# Side-chain swaps in a nanobody against an Oscillatoriales UBC core domain-containing protein

The site on this UBC core domain-containing protein from Oscillatoriales poses a problem of mixed chemistry. Its helices, strands and loops set nonpolar side chains beside charged and hydrogen-bonding groups, so a binder must cover the former without leaving the latter stranded away from water.

Target sequence: MTNIATNRGLLFMGADLSRPRMAVESEKIKRYFSQFVFKGSKGIVTSVQGYLTTADGNSYYVKIEVPEDYPYTMPNIKLPETTIESACPHRYKDGDLCVMKPEQWSSSYSLAFMVAKAAIWVNKYDVWKRTGRWPGKQQEH

Starting nanobody (VHH) sequence: QLQLVESGGGLVQAGGSMRLSCAASRNDFIVAMGWHRQAPGKQRELVAKIGLYIARYADSVKGRFTISRDNTKNTVYLQMNSLKVEDTAVYYCAARLATSREPYWGQGTQVTVSS

Modelled complex:
Amino acid sequence: MTNIATNRGLLFMGADLSRPRMAVESEKIKRYFSQFVFKGSKGIVTSVQGYLTTADGNSYYVKIEVPEDYPYTMPNIKLPETTIESACPHRYKDGDLCVMKPEQWSSSYSLAFMVAKAAIWVNKYDVWKRTGRWPGKQQEH
Amino acid sequence: QLQLVESGGGLVQAGGSMRLSCAASRNDFIVAMGWHRQAPGKQRELVAKIGLYIARYADSVKGRFTISRDNTKNTVYLQMNSLKVEDTAVYYCAARLATSREPYWGQGTQVTVSS
């Protein structure tokens, strides 16, 4: 049991269309991942970034890249400060993390949801580095 | 601020069993929970830790203690079997959040094993 796995429903976007989407996104990040900051220019958000700490106490800098047509395209996730081994599973060759299949993405997910998926990914990465095994059959892409 | 509440301690005879519980006060993103203990005159030591996927145990408790979690609650349990007098200590719950480098600590619960 972890709060990441049991609390994912709290990270979904609601059906409330009366509020600007990025205001709701910002509230979720502030509530659940307050170390993350929004980046952008000319009033357009281009990324959300911050450190995540794993069960083993390792910290990873995580960058969620917000696509131009967000929320219709799934955000990319990068670890700009980490050189990921070529043998590591569950990543694309361009350095993006593979946390879910793009066809599973919908506008009901949030940027905070992507941060939670990144937190799961870096915890699995720590286990893989230590044991050679990628944990969890639930993490299929 | 996250708060951890331990419960379940007390007095037990050697060879007996006891279960400790630790509940987190809110729905933070917890990546690990565990138990440390401190006997009088000794330093605090890890007893058991459960991350997202793997449980780890101190050598002195392997085979006797089991850490587990409730998937529906922010609660972790330590089942302690075949207790020995040397297991006597204050047991502290610890939790690590994805958003914090330092763990959070409970206030501790006394476990006393008498012969």

All structures and outcomes described here are computed predictions, and none is an experimental measurement. Residues are numbered sequentially along each chain, not by an antibody scheme. Each step modifies the baseline, meaning the best design so far.

## 1. Threonine in place of Leu52

Binder Leu52, in CDR2, rests against target Thr2 and Asn123. Benchmarked against the baseline, the threonine variant ranks far lower for predicted binding.

Threonine instead touches target Met1 and hydrogen-bonds to its backbone, while binder Phe29 gains target Ala116. These contacts apparently cannot replace leucine's larger nonpolar surface.

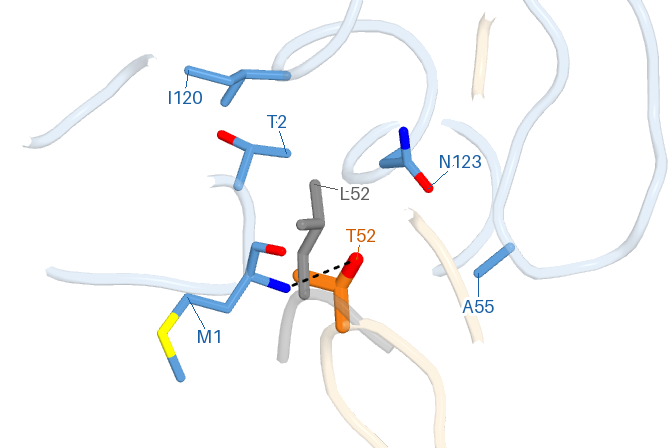
Threonine (orange) in place of binder Leu52 (gray), with target residues including Met1, Thr2 and Asn123 in blue. The close-ups each come from a single predicted structure, whose polar contacts are dashed; some don't hold up in repeat predictions, and the text doesn't count them.

## 2. Isoleucine in place of Ala32

Ala32, in CDR1, touches target loop residue Ala55. If the binder is given isoleucine here, it is expected to bind far worse.

No reliable bound arrangement emerges. A space suited to a methyl group may be too tight for a branched side chain.

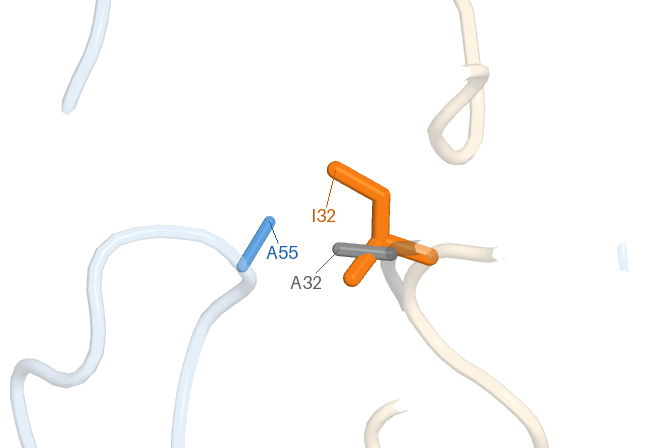
Isoleucine in place of binder Ala32, with target Ala55.

## 3. Serine in place of Asp28, leucine in place of Thr99, asparagine in place of Arg101

In CDR1, Asp28 grazes target Asn3 and Asn7. In CDR3, Thr99 lies against target Phe33 and Gln35, and Arg101 skims target Thr53 and Ser59. Computed for these swaps: much weaker binding.

The variant's placement is uncertain, so contacts cannot explain the loss or single out a swap.

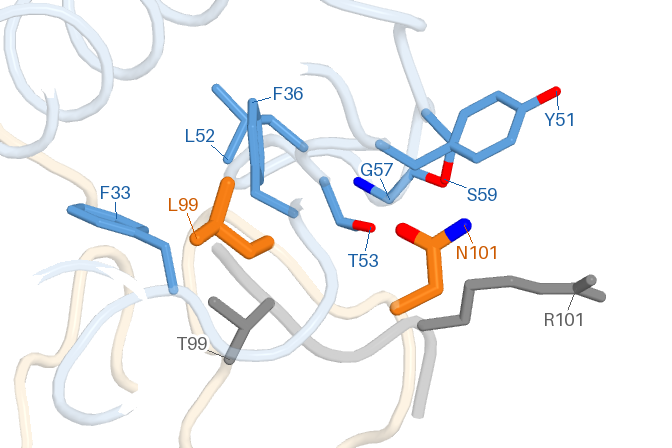
Binder Leu99 and Asn101 overlaid on the baseline pose, with target Phe33, Thr53 and Ser59.

## 4. Glutamine in place of Arg56, tyrosine in place of Arg96, histidine in place of Leu97

Arg56, in CDR2, forms a salt bridge with target Asp56 near the like-charged target Arg130. In CDR3, Arg96 meets target Ala55 and Gly57, and Leu97 brushes target Thr53. In terms of predicted binding, the combination is a large setback from the baseline.

The modelled complex is unreliable. Removing the salt bridge may contribute, but that swap is not tested alone.

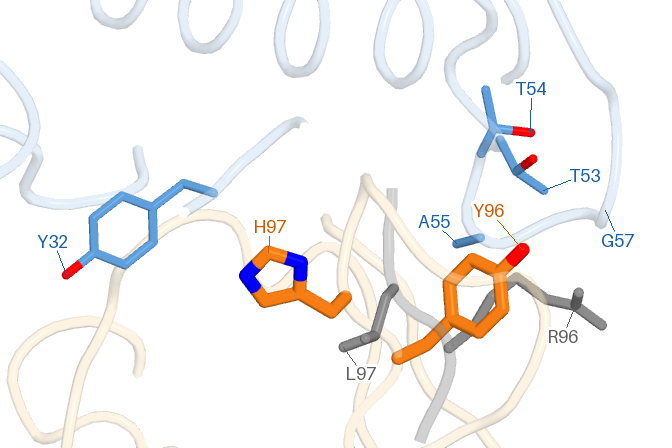
Tyrosine and histidine in place of binder Arg96 and Leu97, with target Thr53, Ala55 and Gly57.

## 5. Methionine in place of Phe29, leucine in place of Ile30, tyrosine in place of Arg96

In CDR1, Phe29 nestles among target Ile4, Asn7, Leu11, Tyr32 and Phe33, while Ile30 grazes target Thr2 and Asn3. Binder Arg96 meets target Ala55 and Gly57. If the binder takes on these swaps, its engagement is predicted to be severely impaired.

Methionine keeps only target Tyr32 and Phe33, and neither of the other new residues holds a lasting contact. Losing the aromatic ring is a plausible cause, though not an isolated one.

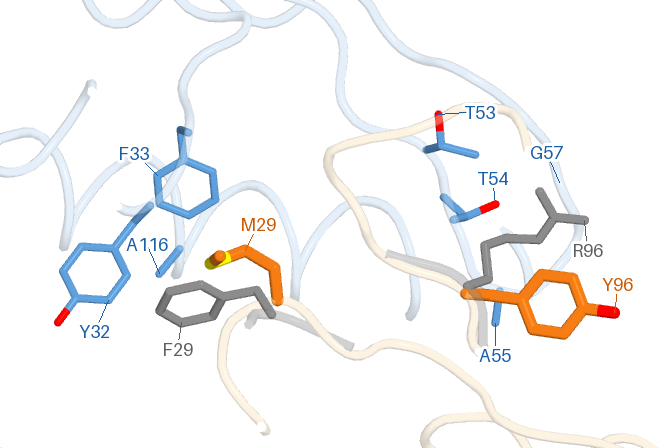
Methionine and tyrosine in place of binder Phe29 and Arg96, with target Tyr32, Phe33 and Ala55.

## 6. Phenylalanine in place of Tyr53

Tyr53, in CDR2, lies against target Lys124 and Pro135. For the modelled complex, phenylalanine is an affinity-enhancing swap, and it enters the baseline.

The ring keeps both partners and adds target Asn123. Without the hydroxyl, which is costly to bury unpaired, it probably settles more easily against the helix.

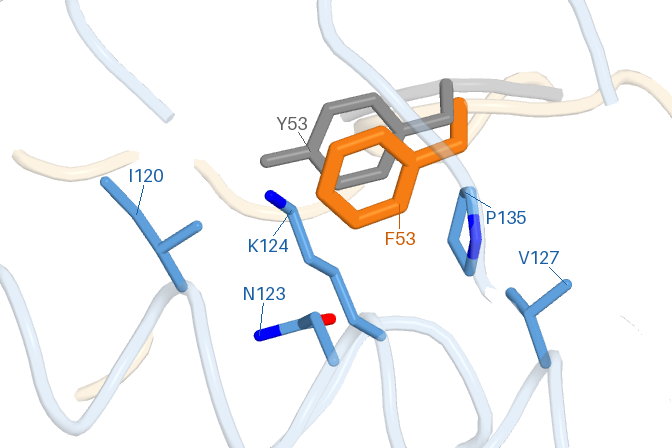
Phenylalanine in place of binder Tyr53, with target Asn123, Lys124 and Pro135.

## 7. Leucine in place of Ala98

Ala98, in CDR3, shares a backbone-to-backbone hydrogen bond with target strand residue Thr53. Compared with the baseline, the leucine variant ranks lower for predicted binding.

Leucine keeps that bond and reaches target Phe33, Leu52 and Ala119. However, binder Phe29 and Thr99 both lose target Phe33, and Phe29 trades target Leu11 for Leu10. The added bulk seems to displace its neighbours.

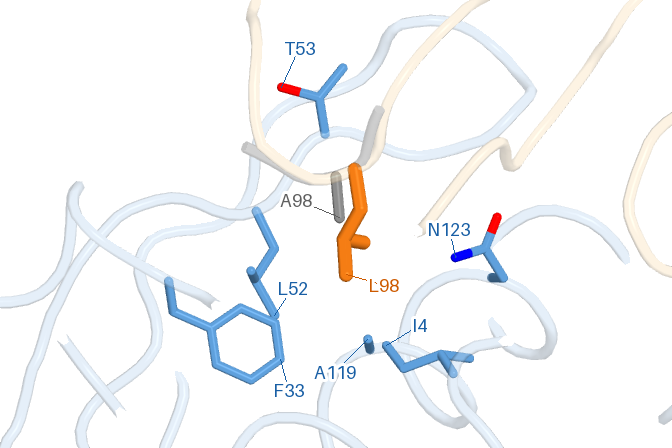
Leucine in place of binder Ala98, with target Phe33, Leu52, Thr53 and Ala119.

## 8. Leucine in place of Arg96

Binder Arg96 now lies along target Thr53, Ala55 and Gly57. Given leucine here, the binder is expected to bind about as well, and the baseline stands.

Leucine retains only target Thr53. Binder Asn27 and Ser100 gain hydrogen bonds to target Asn7 and Thr53, respectively, and binder Phe29 trades target Leu11 for Ala119. Gains and losses may cancel.

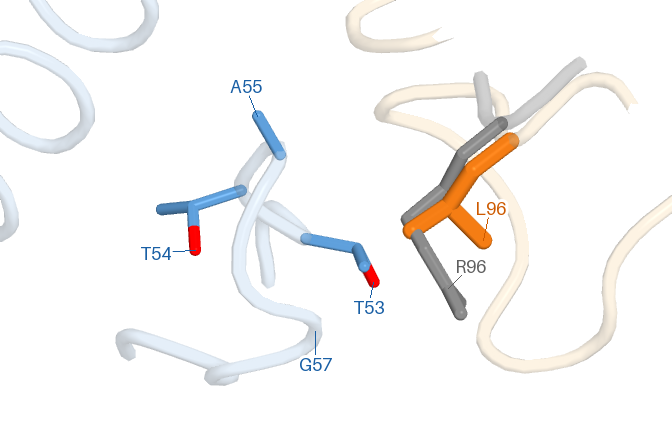
Leucine in place of binder Arg96, with target Thr53, Ala55 and Gly57.

## 9. Serine in place of Thr99

Binder Thr99 rests on target loop residues Phe33 and Gln35. Computed for serine: tighter binding, so this swap joins Phe53 in the baseline.

Serine only brushes target Tyr32, Phe33 and Gln35. In CDR1, however, Asn27 gains a hydrogen bond to target Asn7, Asp28 forms a salt bridge with target Arg31, and Phe29 exchanges target Leu11 for Ala119. Removing a methyl group may let that loop seat better.

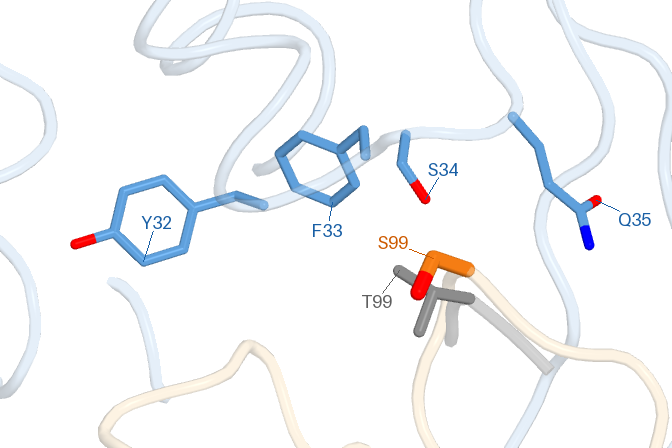
Serine in place of binder Thr99, with target Tyr32, Phe33 and Gln35.

## 10. Leucine in place of Arg96, alongside Ser99

Binder Arg96 still contacts target Thr53, Ala55 and Gly57. In terms of predicted binding, leucine is neither a gain nor a loss, and it is not retained.

Of those partners only Thr53 remains, and binder Asn27 loses its bond to target Asn7. Arginine's charge and reach appear dispensable here.

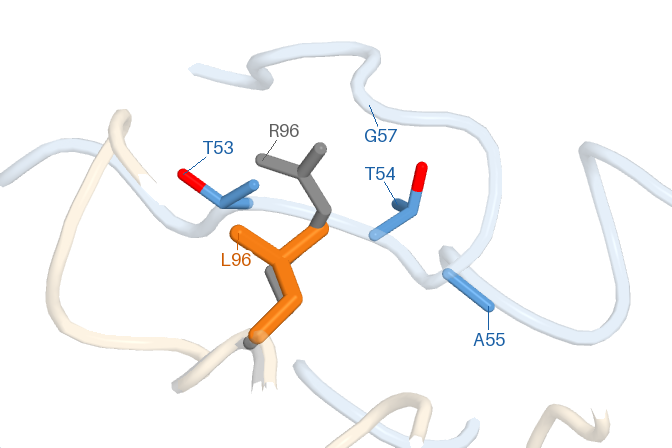
Leucine in place of binder Arg96, with target Thr53, Thr54, Ala55 and Gly57.

## 11. Tryptophan in place of Asn27, lysine in place of Ile54, leucine in place of Arg101

Binder Asn27 hydrogen-bonds to target Asn7. Ile54, in CDR2, grazes target Arg130, and binder Arg101 skims target Thr53 and Ser59. If the binder takes on these swaps, its engagement is predicted to be greatly impaired.

No dependable pose results. Crowding by tryptophan or repulsion between lysine and target Arg130 could contribute, but both are conjecture.

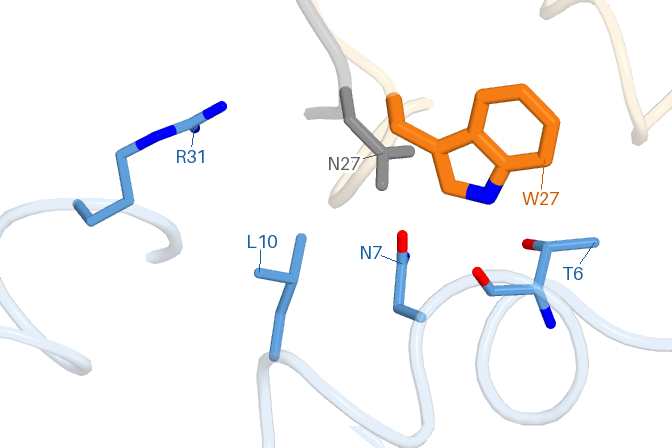
Tryptophan in place of binder Asn27, overlaid on the baseline pose with target Asn7, Leu10 and Arg31.

## 12. Serine in place of Ile54

Binder Ile54 makes only glancing contact with target Arg130. For the modelled complex, serine is an affinity-neutral swap, leaving the baseline unchanged.

Serine finds no persistent partner, suggesting that isoleucine contributes little in this design.

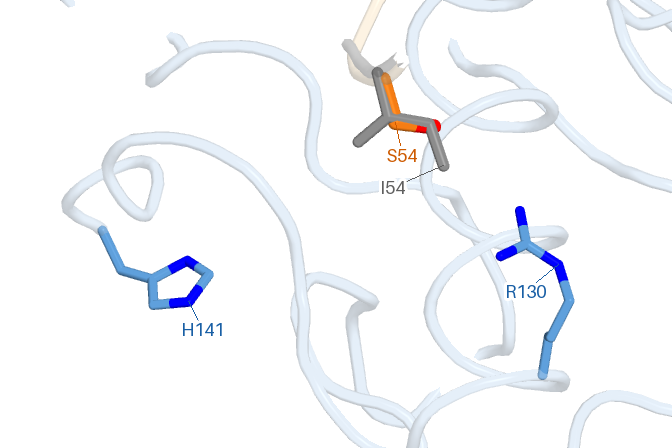
Serine in place of binder Ile54, with target Arg130 and His141.

## 13. Arginine in place of Ser100

Ser100, in CDR3, makes a backbone hydrogen bond to target Thr53. Benchmarked against the baseline, the arginine variant ranks about equally for predicted binding and is set aside.

Arginine lightly touches target Gln35 and Thr53, and binder Asn27 loses its bond to target Asn7. The contacts do not explain why this costs so little.

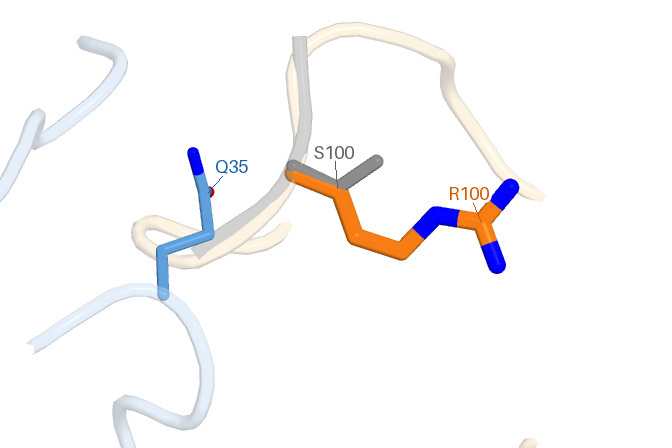
Arginine in place of binder Ser100, with target Gln35.

## 14. Threonine in place of Ala55, leucine in place of Arg96, arginine in place of Ser100

The binder's own Ala55, in CDR2, has no lasting target contact. Binder Arg96 meets target Thr53, Ala55 and Gly57, and binder Ser100 bonds to target Thr53. Given all three swaps, the binder is expected to bind better, and they are carried forward.

Threonine also lacks a steady partner, leucine contacts target Thr53 and Ala55, and arginine keeps the backbone bond. Target Ile120 passes from binder Leu52 to binder Phe53, and binder Ile54 gains target Ala55. Since the leucine and arginine swaps are each neutral alone, the gain may reflect threonine adjusting CDR2 or the swaps acting together.

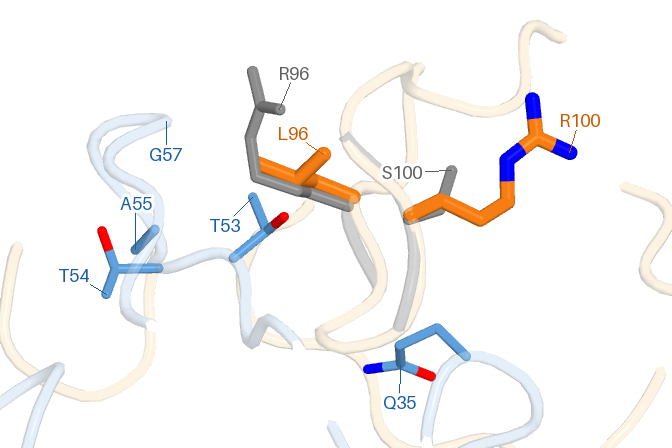
Leucine and arginine in place of binder Arg96 and Ser100, with target Gln35, Thr53 and Ala55.

## 15. Leucine in place of Asn27, tryptophan in place of Leu52, isoleucine in place of Ala98

Binder Asn27 bonds to target Asn7, binder Leu52 touches target Asn123, and the backbone of binder Ala98 bonds to target Gln35 and Thr53. Computed for these swaps: weaker binding.

Leucine merely grazes target Asn7, while tryptophan spreads over target Met1, Ile4, Ala119, Ile120 and Asn123. Isoleucine keeps the Thr53 bond, loses the Gln35 bond and reaches target Phe33, Leu52 and Ala119. Binder Phe29 shifts from target Ala116 and Ala119 to Ile4 and Tyr32. Lost hydrogen bonds and crowding, as in step 7, may outweigh the added packing.

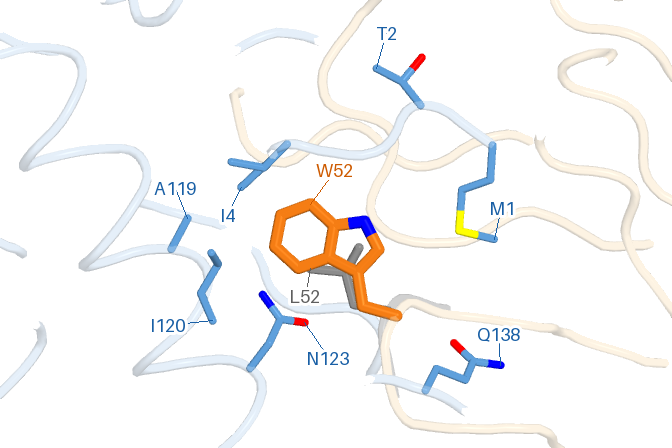
Tryptophan in place of binder Leu52, with target Met1, Ile4, Ala119, Ile120 and Asn123.

## 16. Aspartate in place of Phe29

Binder Phe29 sits against target Phe33, Ala116 and Ala119. In terms of predicted binding, aspartate is a large setback from the baseline.

The variant cannot be placed reliably. Aspartate probably both forfeits the ring's packing and brings an unpaired charge to a nonpolar patch.

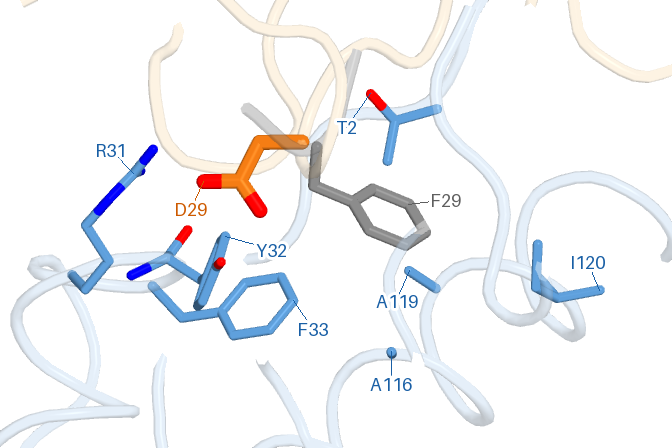
Aspartate in place of binder Phe29, overlaid on the baseline pose with target Phe33, Ala116 and Ala119.

## The final design and what the target favors

The best design comes from step 14 and carries Phe53, Thr55, Leu96, Ser99 and Arg100. It is predicted to bind far better than the starting nanobody, through a confidently modelled interface.

Final sequence: QLQLVESGGGLVQAGGSMRLSCAASRNDFIVAMGWHRQAPGKQRELVAKIGLFITRYADSVKGRFTISRDNTKNTVYLQMNSLKVEDTAVYYCAALLASRREPYWGQGTQVTVSS

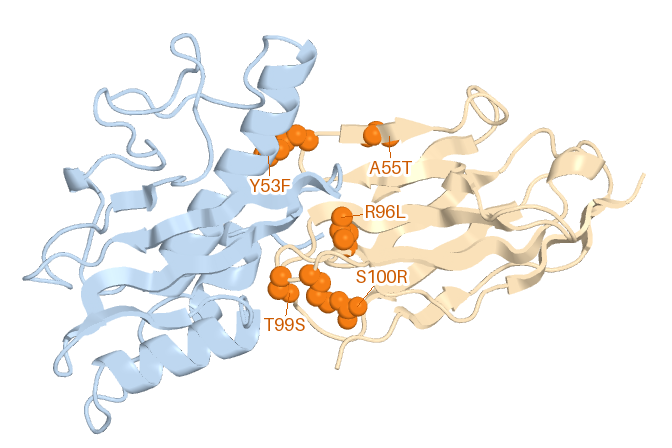
The final complex, with the target pale blue, the binder pale orange and side chains that differ from the start as orange spheres.

The predictions favor two nonpolar aromatic anchors: binder Phe29 against target Phe33, Ala116 and Ala119, and binder Phe53 against target Ile120, Asn123, Lys124 and Pro135. They also favor leucine at binder position 52 and small side chains at 32, 98 and 99.

Polar contacts complete the modelled interface. Binder Asp28 and Arg56 pair with target Arg31 and Asp56, binder Asn27 and Lys49 bond to target Asn7 and the Ala55 backbone, and the CDR3 backbone bonds to target Thr53. Binder positions 54, 96 and 100 tolerate the single swaps tried, while Thr55, Leu96 and Arg100 show a benefit only as a set.

The predictions argue against a charge at binder position 29, a small polar residue at 52, and added bulk at 32 or 98, even where a larger side chain makes new contacts of its own.